The surface this nanobody covered on its target, the molybdopterin synthase sulfur carrier subunit from Natranaerobiales, was a patch of strands and neighbouring loops reaching to the C-terminal tail. It combined exposed hydrophobic side chains with several arginines.

Target sequence: MRRVVKVAKVEIRCFATLRDLLPFEAKNGVYKYETRKTTIEGIVEELSLPKDKLHLILKNGVRVELNEPIKDGDRIGLFPPIGGG

Starting nanobody: QVQLQESGGGLVQPGGSLRLSCAASGSSFSEYIMGWYRQAPGKQREQVATIYTDGGPSYADSVKGRFTISRDNAKNTVYLQMNSLKPEDTAVYYCNAIDTMGEEGPTSSWGQGTQVTVSS

Predicted starting complex, target first:
Amino acid sequence: MRRVVKVAKVEIRCFATLRDLLPFEAKNGVYKYETRKTTIEGIVEELSLPKDKLHLILKNGVRVELNEPIKDGDRIGLFPPIGGG
Amino acid sequence: QVQLQESGGGLVQPGGSLRLSCAASGSSFSEYIMGWYRQAPGKQREQVATIYTDGGPSYADSVKGRFTISRDNAKNTVYLQMNSLKPEDTAVYYCNAIDTMGEEGPTSSWGQGTQVTVSS
């Protein structure tokens, strides 16, 4: 029996104060890495990003929720409440 | 870099109305988070309103119920309808765009500003 352990290569794109919370390897607010997590919530938890600061979540440019599944090649945008808030 | 051009500012009496417009260059307008900010002399620039890519709006407490942000993706334009204007609304109003899908990560651009003066 062949067991396949799936990882996904994803791109995490953060704006404003979220940008500063990415690993130091990130460039221009973009962090590319491999993960075994299967949802955006799993990624957010793995990277220790504050869920309560996520106002807009984009998967490949389309608004989604934290429970959205991810796959290899996905580009995930994370945006805080924008403005003085 | 997106270019932004504001219009619609002017002098208005208290209780009056103005509608600001901001035209954005480029073909990716639907991917922008658009916003209006303002700055009065001697004060920090503050958020007035934001409209997200899905059309969801957000407002500063001081303008809720009086101002409405909207967008027309076909015209690459964001609007700010300002009703029940007060002297405290006097400021330069700036349009802001965040390109959520920019190749070098999310980036922000600003317009030149348009003056709104509310005076009796």

Residues are numbered sequentially along each chain, not by an antibody scheme. The binder's CDR1 and CDR2 met target Leu56, Arg63, Phe79 and Ile82, while its CDR3 lay across target Arg13, Phe15, Leu58 and Arg75. Every structure and binding effect here was computed, and none was measured in a laboratory.

## Round 1: T100W

Variant T100W was predicted to lower affinity. The binder's Thr100, in CDR3, had rested on target Leu58 and Phe79. Tryptophan kept both, spread to Asn60, Gly61, Arg75 and Gly77, and made a backbone hydrogen bond to Arg13. However, binder Pro106 lost touch with Phe79, suggesting that the bulky ring disturbed the loop's fit. The starting sequence remained the working design.

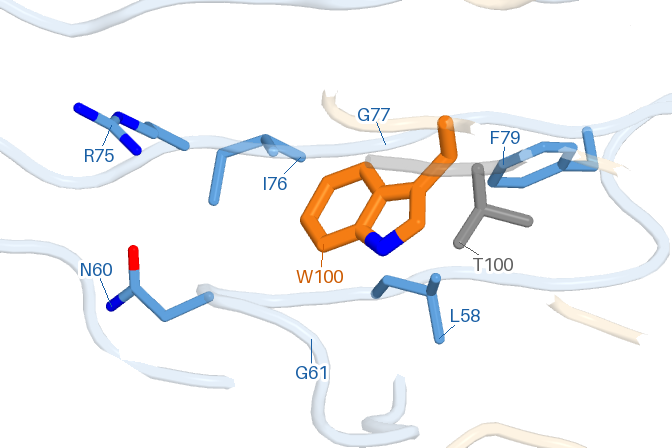
T100W near Leu58, Arg75 and Phe79, with the old side chain gray, the new one orange and target residues blue. Only one of the repeated predictions is pictured each time, with dashes for its possible hydrogen bonds; a bond that most other predictions lack is treated as absent in the text.

## Round 2: D54N

The computed outcome of D54N was a loss of binding. The binder's Asp54, in CDR2, had formed a salt bridge with target Arg63. Asparagine is similar in size but neutral, and the variant could not be placed reliably on the target. Losing the charge pair was a likely cause, and aspartate stayed.

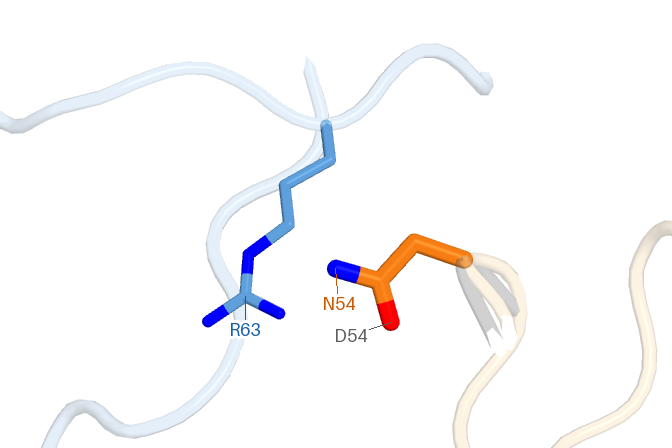
D54N beside target Arg63, overlaid on the earlier pose.

## Round 3: D54Y

The predicted verdict on D54Y was greatly reduced binding. Tyrosine removed the negative charge facing target Arg63 and put a large ring in place of a short side chain. No dependable pose emerged, so crowding was only a possible explanation. The replacement was dropped.

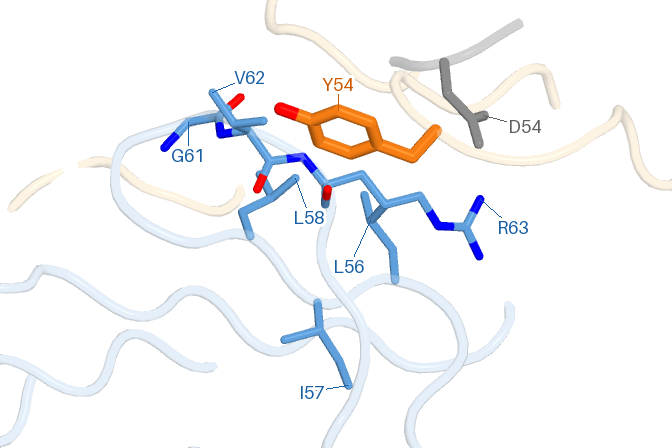
D54Y overlaid on the earlier pose, near target Leu56, Leu58 and Arg63.

## Round 4: S108E

With S108E in place, the binder was expected to bind better. This CDR3 position leaned against target Phe15 as both serine and glutamate, so the contacts did not explain the gain. A longer side chain may have covered the ring better, or its charge may have suited the arginine-bearing surface. S108E entered the working design.

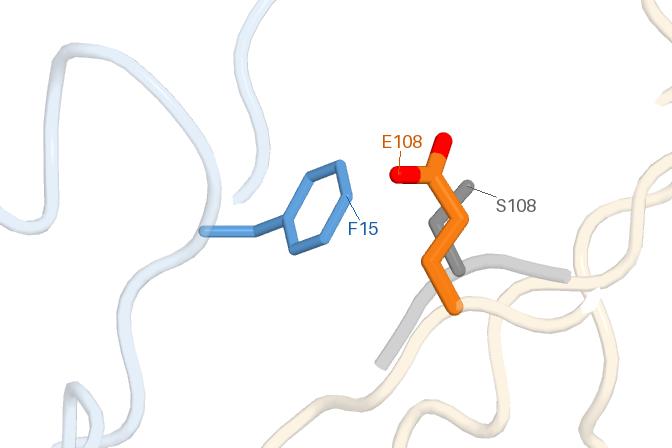
S108E against target Phe15.

## Round 5: I33V

Variant I33V was predicted to lower affinity sharply. The binder's Ile33, in CDR1, had nestled among target Leu56, Phe79 and Ile82. Valine is just one carbon smaller, yet the binding mode became uncertain. This hydrophobic cluster seemed to need isoleucine's full shape, and Ile33 was kept.

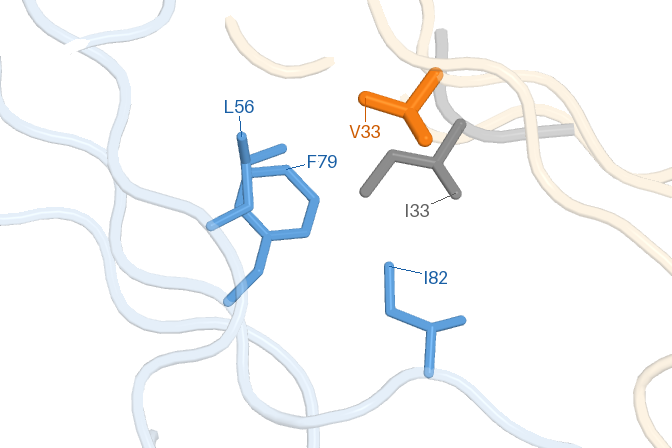
I33V among target Leu56, Phe79 and Ile82.

## Round 6: D54E

The modelled outcome of D54E was a large loss of binding. Glutamate preserved the charge but added a carbon, and it too left the complex without a trustworthy pose. Taken with the asparagine and tyrosine results, this suggested that pairing with target Arg63 depended on both charge and reach. Asp54 stayed.

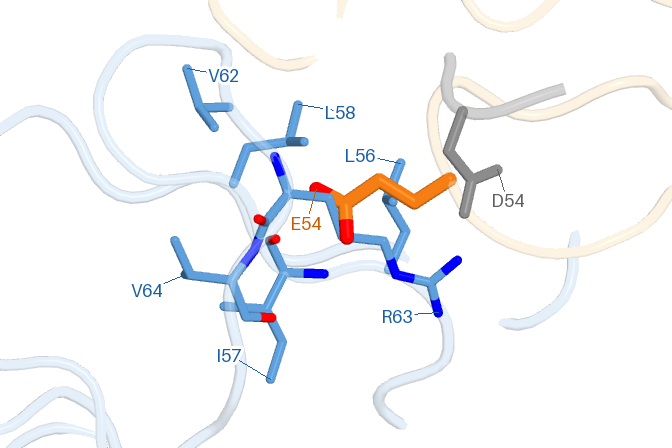
D54E overlaid on the earlier pose, near target Leu56, Val62 and Arg63.

## Round 7: G102D+G105Q

The predicted verdict on G102D+G105Q was much weaker binding. In CDR3, Gly102 had made a backbone hydrogen bond to target Arg13, while Gly105 only grazed Arg13, Asn28 and Val30. The variant found no convincing placement. Glycine permits bends that other residues resist, so either replacement might have strained the loop. Neither was kept.

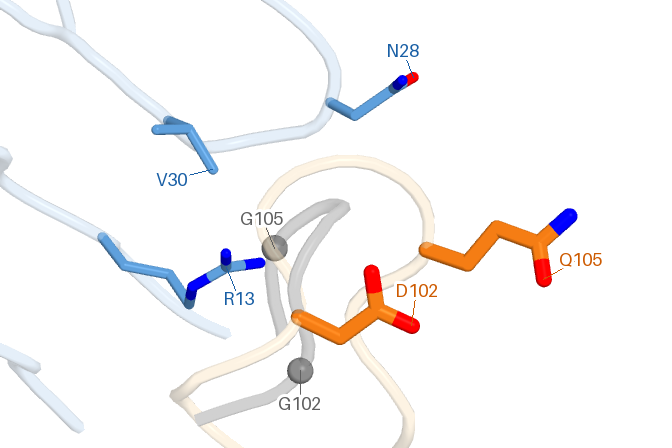
G102D+G105Q near target Arg13, Asn28 and Val30.

## Round 8: T50D

With T50D in place, the binder was expected to bind far worse. Its Thr50, in CDR2, had both pressed against target Ile82 and hydrogen-bonded to that residue's backbone. Aspartate lacks threonine's methyl and hydroxyl groups and probably put an unwelcome charge beside a hydrophobic side chain. The pose was unresolved, and threonine remained.

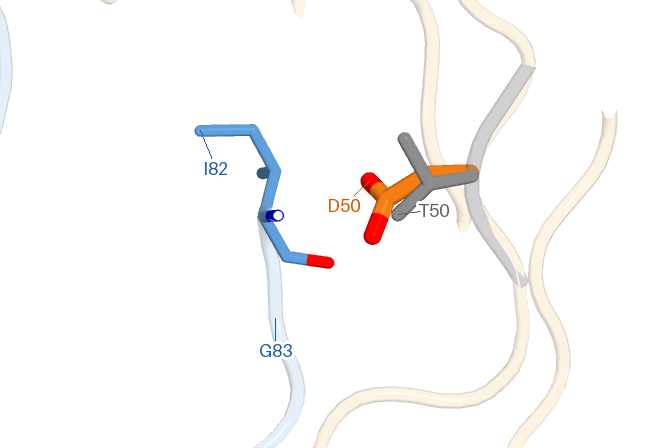
T50D overlaid on the earlier pose, beside target Ile82 and Gly83.

## Round 9: M101E

Variant M101E was predicted to enhance affinity. The binder's Met101, in CDR3, had touched target Asn60, Gly61 and Arg75, with a backbone hydrogen bond to the arginine. Glutamate kept the Gly61 contact and gave up the others for a salt bridge with Arg75. That charge pair apparently outweighed the lost packing, and M101E joined S108E in the working design.

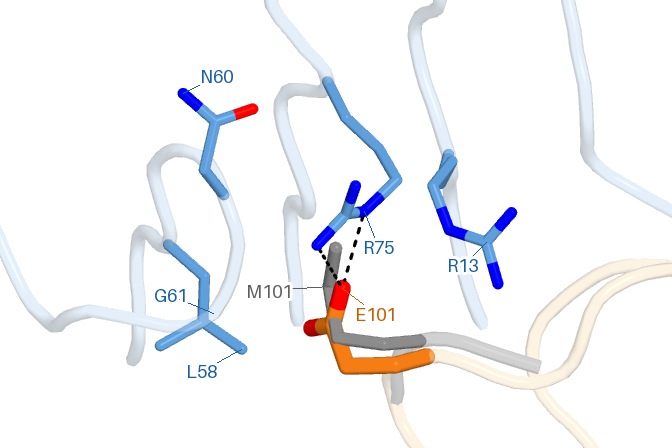
M101E near target Asn60, Gly61 and Arg75.

## Round 10: I98L+E104G

The computed outcome of I98L+E104G was a steep loss of binding. In CDR3, Ile98 had bridged target Phe15 and Ile82, whereas leucine met Phe15 and Phe79. Binder Ile33 and Thr50 also lost their packing against Ile82, and Tyr52 lost its hydrogen bond there. Position 104 went from brushing target Asn28 and Val30 to brushing only Asn28. The loosened hold on Ile82 pointed toward the leucine, though the replacements were not tested separately. The pair was discarded.

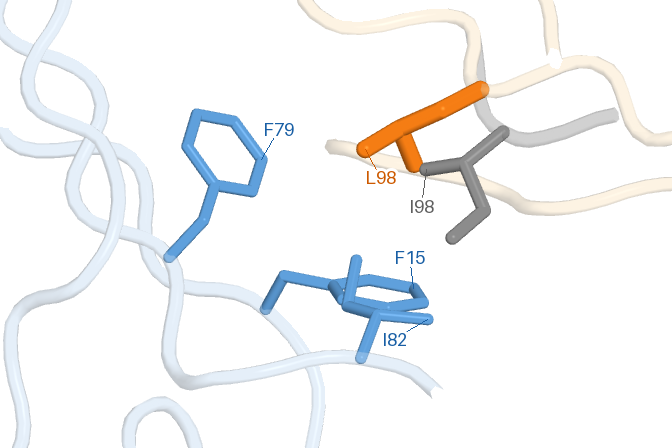
I98L among target Phe15, Phe79 and Ile82.

## Round 11: G102N

The predicted verdict on G102N was reduced binding. The backbone hydrogen bond from binder position 102 to target Arg13 survived, so the contacts offered no explanation. As with the earlier variant carrying aspartate here, the loop may have been more comfortable without a side chain. Gly102 was retained.

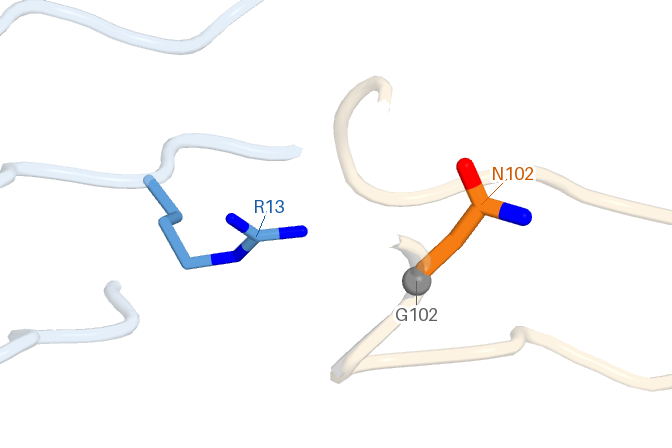
G102N beside target Arg13.

## Round 12: E31D+E104G

With E31D+E104G in place, the binder was expected to bind better. Position 31, in CDR1, had no lasting target contact before or after, and position 104 still only skimmed target Asn28 and Val30. The contacts thus left the gain unexplained, and neither replacement could be credited alone. Both entered the working design, showing that Gly104 was compatible with a predicted improvement.

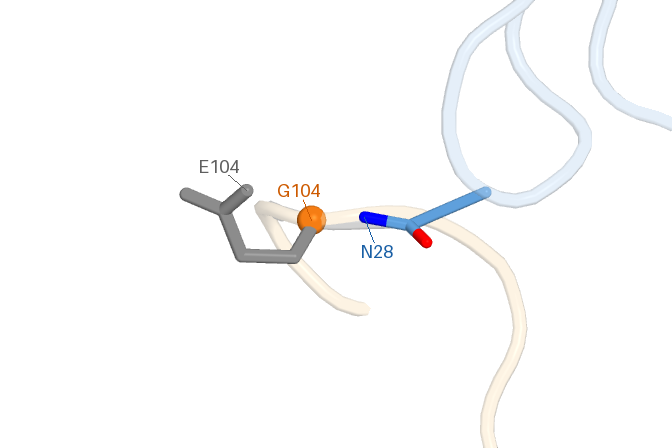
E104G near target Asn28.

## Round 13: T53V+G104T

Variant T53V+G104T was predicted to lower affinity. In CDR2, Thr53 had made glancing contact with target Leu56 and Leu58, and valine settled more firmly on Leu56. Position 104 stayed at the fringe, near target Asn28 and Val30. The extra hydrophobic contact was not enough, perhaps because the lost hydroxyl or a stiffer CDR3 cost more. Neither replacement was carried forward.

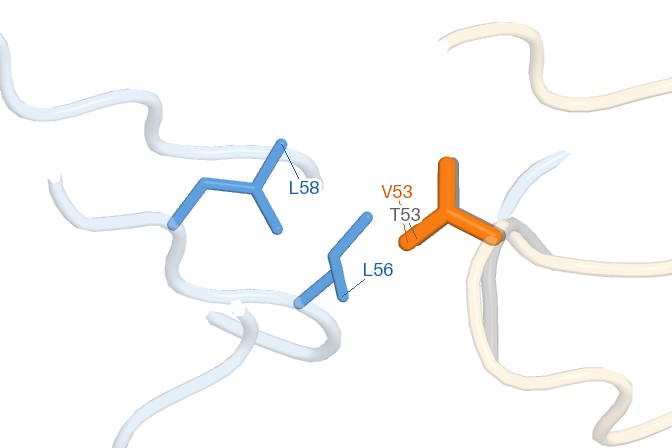
T53V beside target Leu56 and Leu58.

## Round 14: T50Y+Y52N

The modelled outcome of T50Y+Y52N was a large loss of binding. The binder's Thr50 and Tyr52 had both gripped target Ile82 and hydrogen-bonded to its backbone, with Tyr52 also covering His55 and Leu56. The variant adopted a different pose, in which both new residues bonded to the backbone of target Arg63, Tyr50 also bonded to Glu65, and Asn52 touched Val62. These contacts apparently could not replace the original grip, and the pair was dropped.

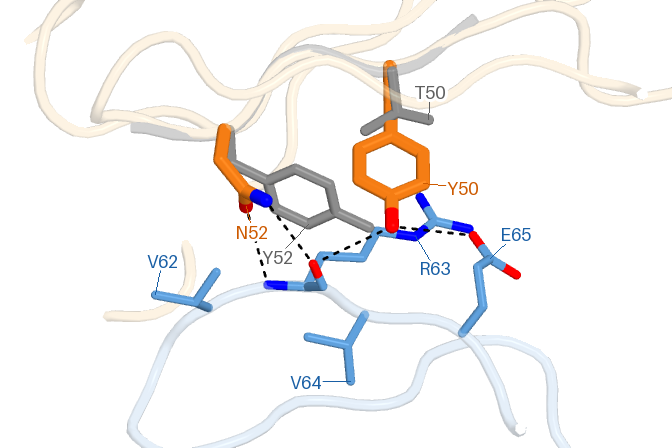
T50Y+Y52N near target Val62, Arg63 and Glu65, with the old binder overlaid on the new pose.

## Round 15: P106A

The predicted verdict on P106A was greatly reduced binding. The binder's Pro106 had sat against target Arg13, Phe15 and Phe79. Alanine kept the two phenylalanines but lost Arg13, and binder Glu108 came away from Phe15. Proline's rigid ring probably both filled this spot and shaped the neighbouring CDR3 backbone, and it was kept.

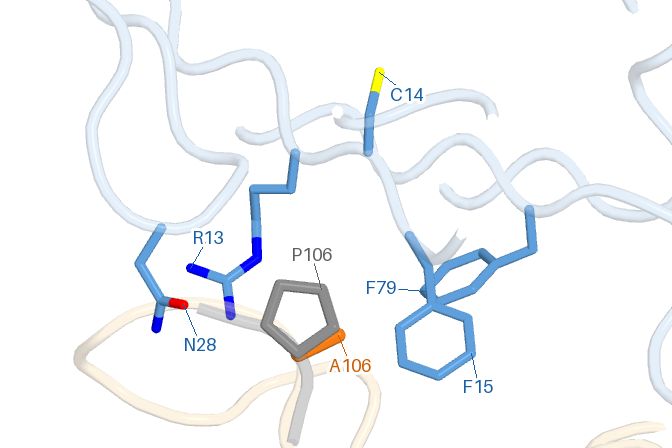
P106A near target Arg13, Phe15 and Phe79.

## Round 16: I33Q

With I33Q in place, the binder was expected to bind much worse. Glutamine offered a polar amide where isoleucine had met target Leu56, Phe79 and Ile82, and no reliable pose resulted. Since valine had also fared poorly, the site seemed to need both hydrophobic character and sufficient bulk. Ile33 stayed.

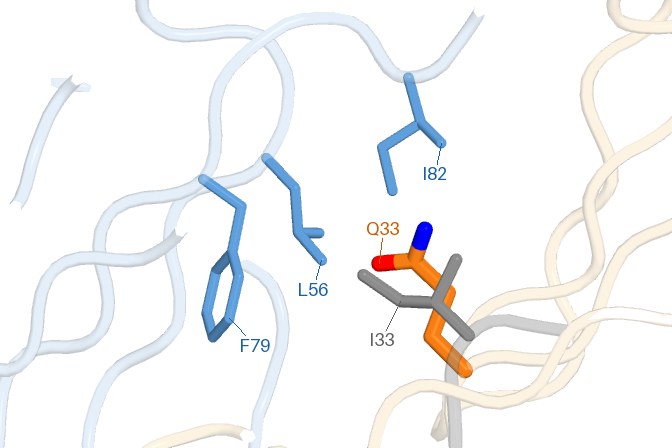
I33Q among target Leu56, Phe79 and Ile82.

## What the predictions favor

The best design carried E31D+M101E+E104G+S108E. Its interface was modelled with confidence, and its predicted binding was far better than that of the starting nanobody.

Final sequence: QVQLQESGGGLVQPGGSLRLSCAASGSSFSDYIMGWYRQAPGKQREQVATIYTDGGPSYADSVKGRFTISRDNAKNTVYLQMNSLKPEDTAVYYCNAIDTEGEGGPTESWGQGTQVTVSS

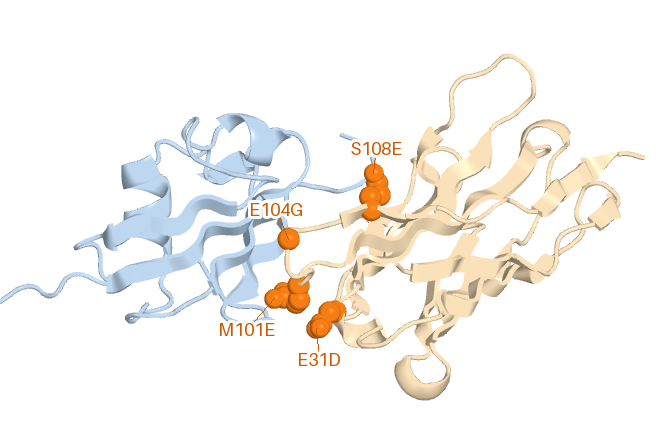
The final complex, with the target pale blue, the binder pale orange and side chains that differ from the start as orange spheres.

The predictions favored a closely fitted hydrophobic centre over target Phe15, Leu56, Phe79 and Ile82. On the binder, that meant isoleucine at 33, rigid proline at 106, compact threonine at 100 and probably isoleucine at 98. Thr50 and Tyr52 added both packing and hydrogen bonds to the backbone of target Ile82.

Around that centre, the models preferred acidic side chains of suitable length: the binder's short Asp54 for target Arg63 and its longer Glu101 for target Arg75. Glutamate also suited binder position 108, beside target Phe15, and glycine suited position 102, whose backbone bonded to target Arg13. Asp31 and Gly104 were supported only as a pair.

The changes to avoid, by these predictions, were shrinking the central hydrophobic residues, putting charge or polar amides against the hydrophobic cluster, and loosening the hold on target Ile82. Added bulk or extra contacts alone did not make a design better, and even a one-carbon change could be costly where the fit was already close.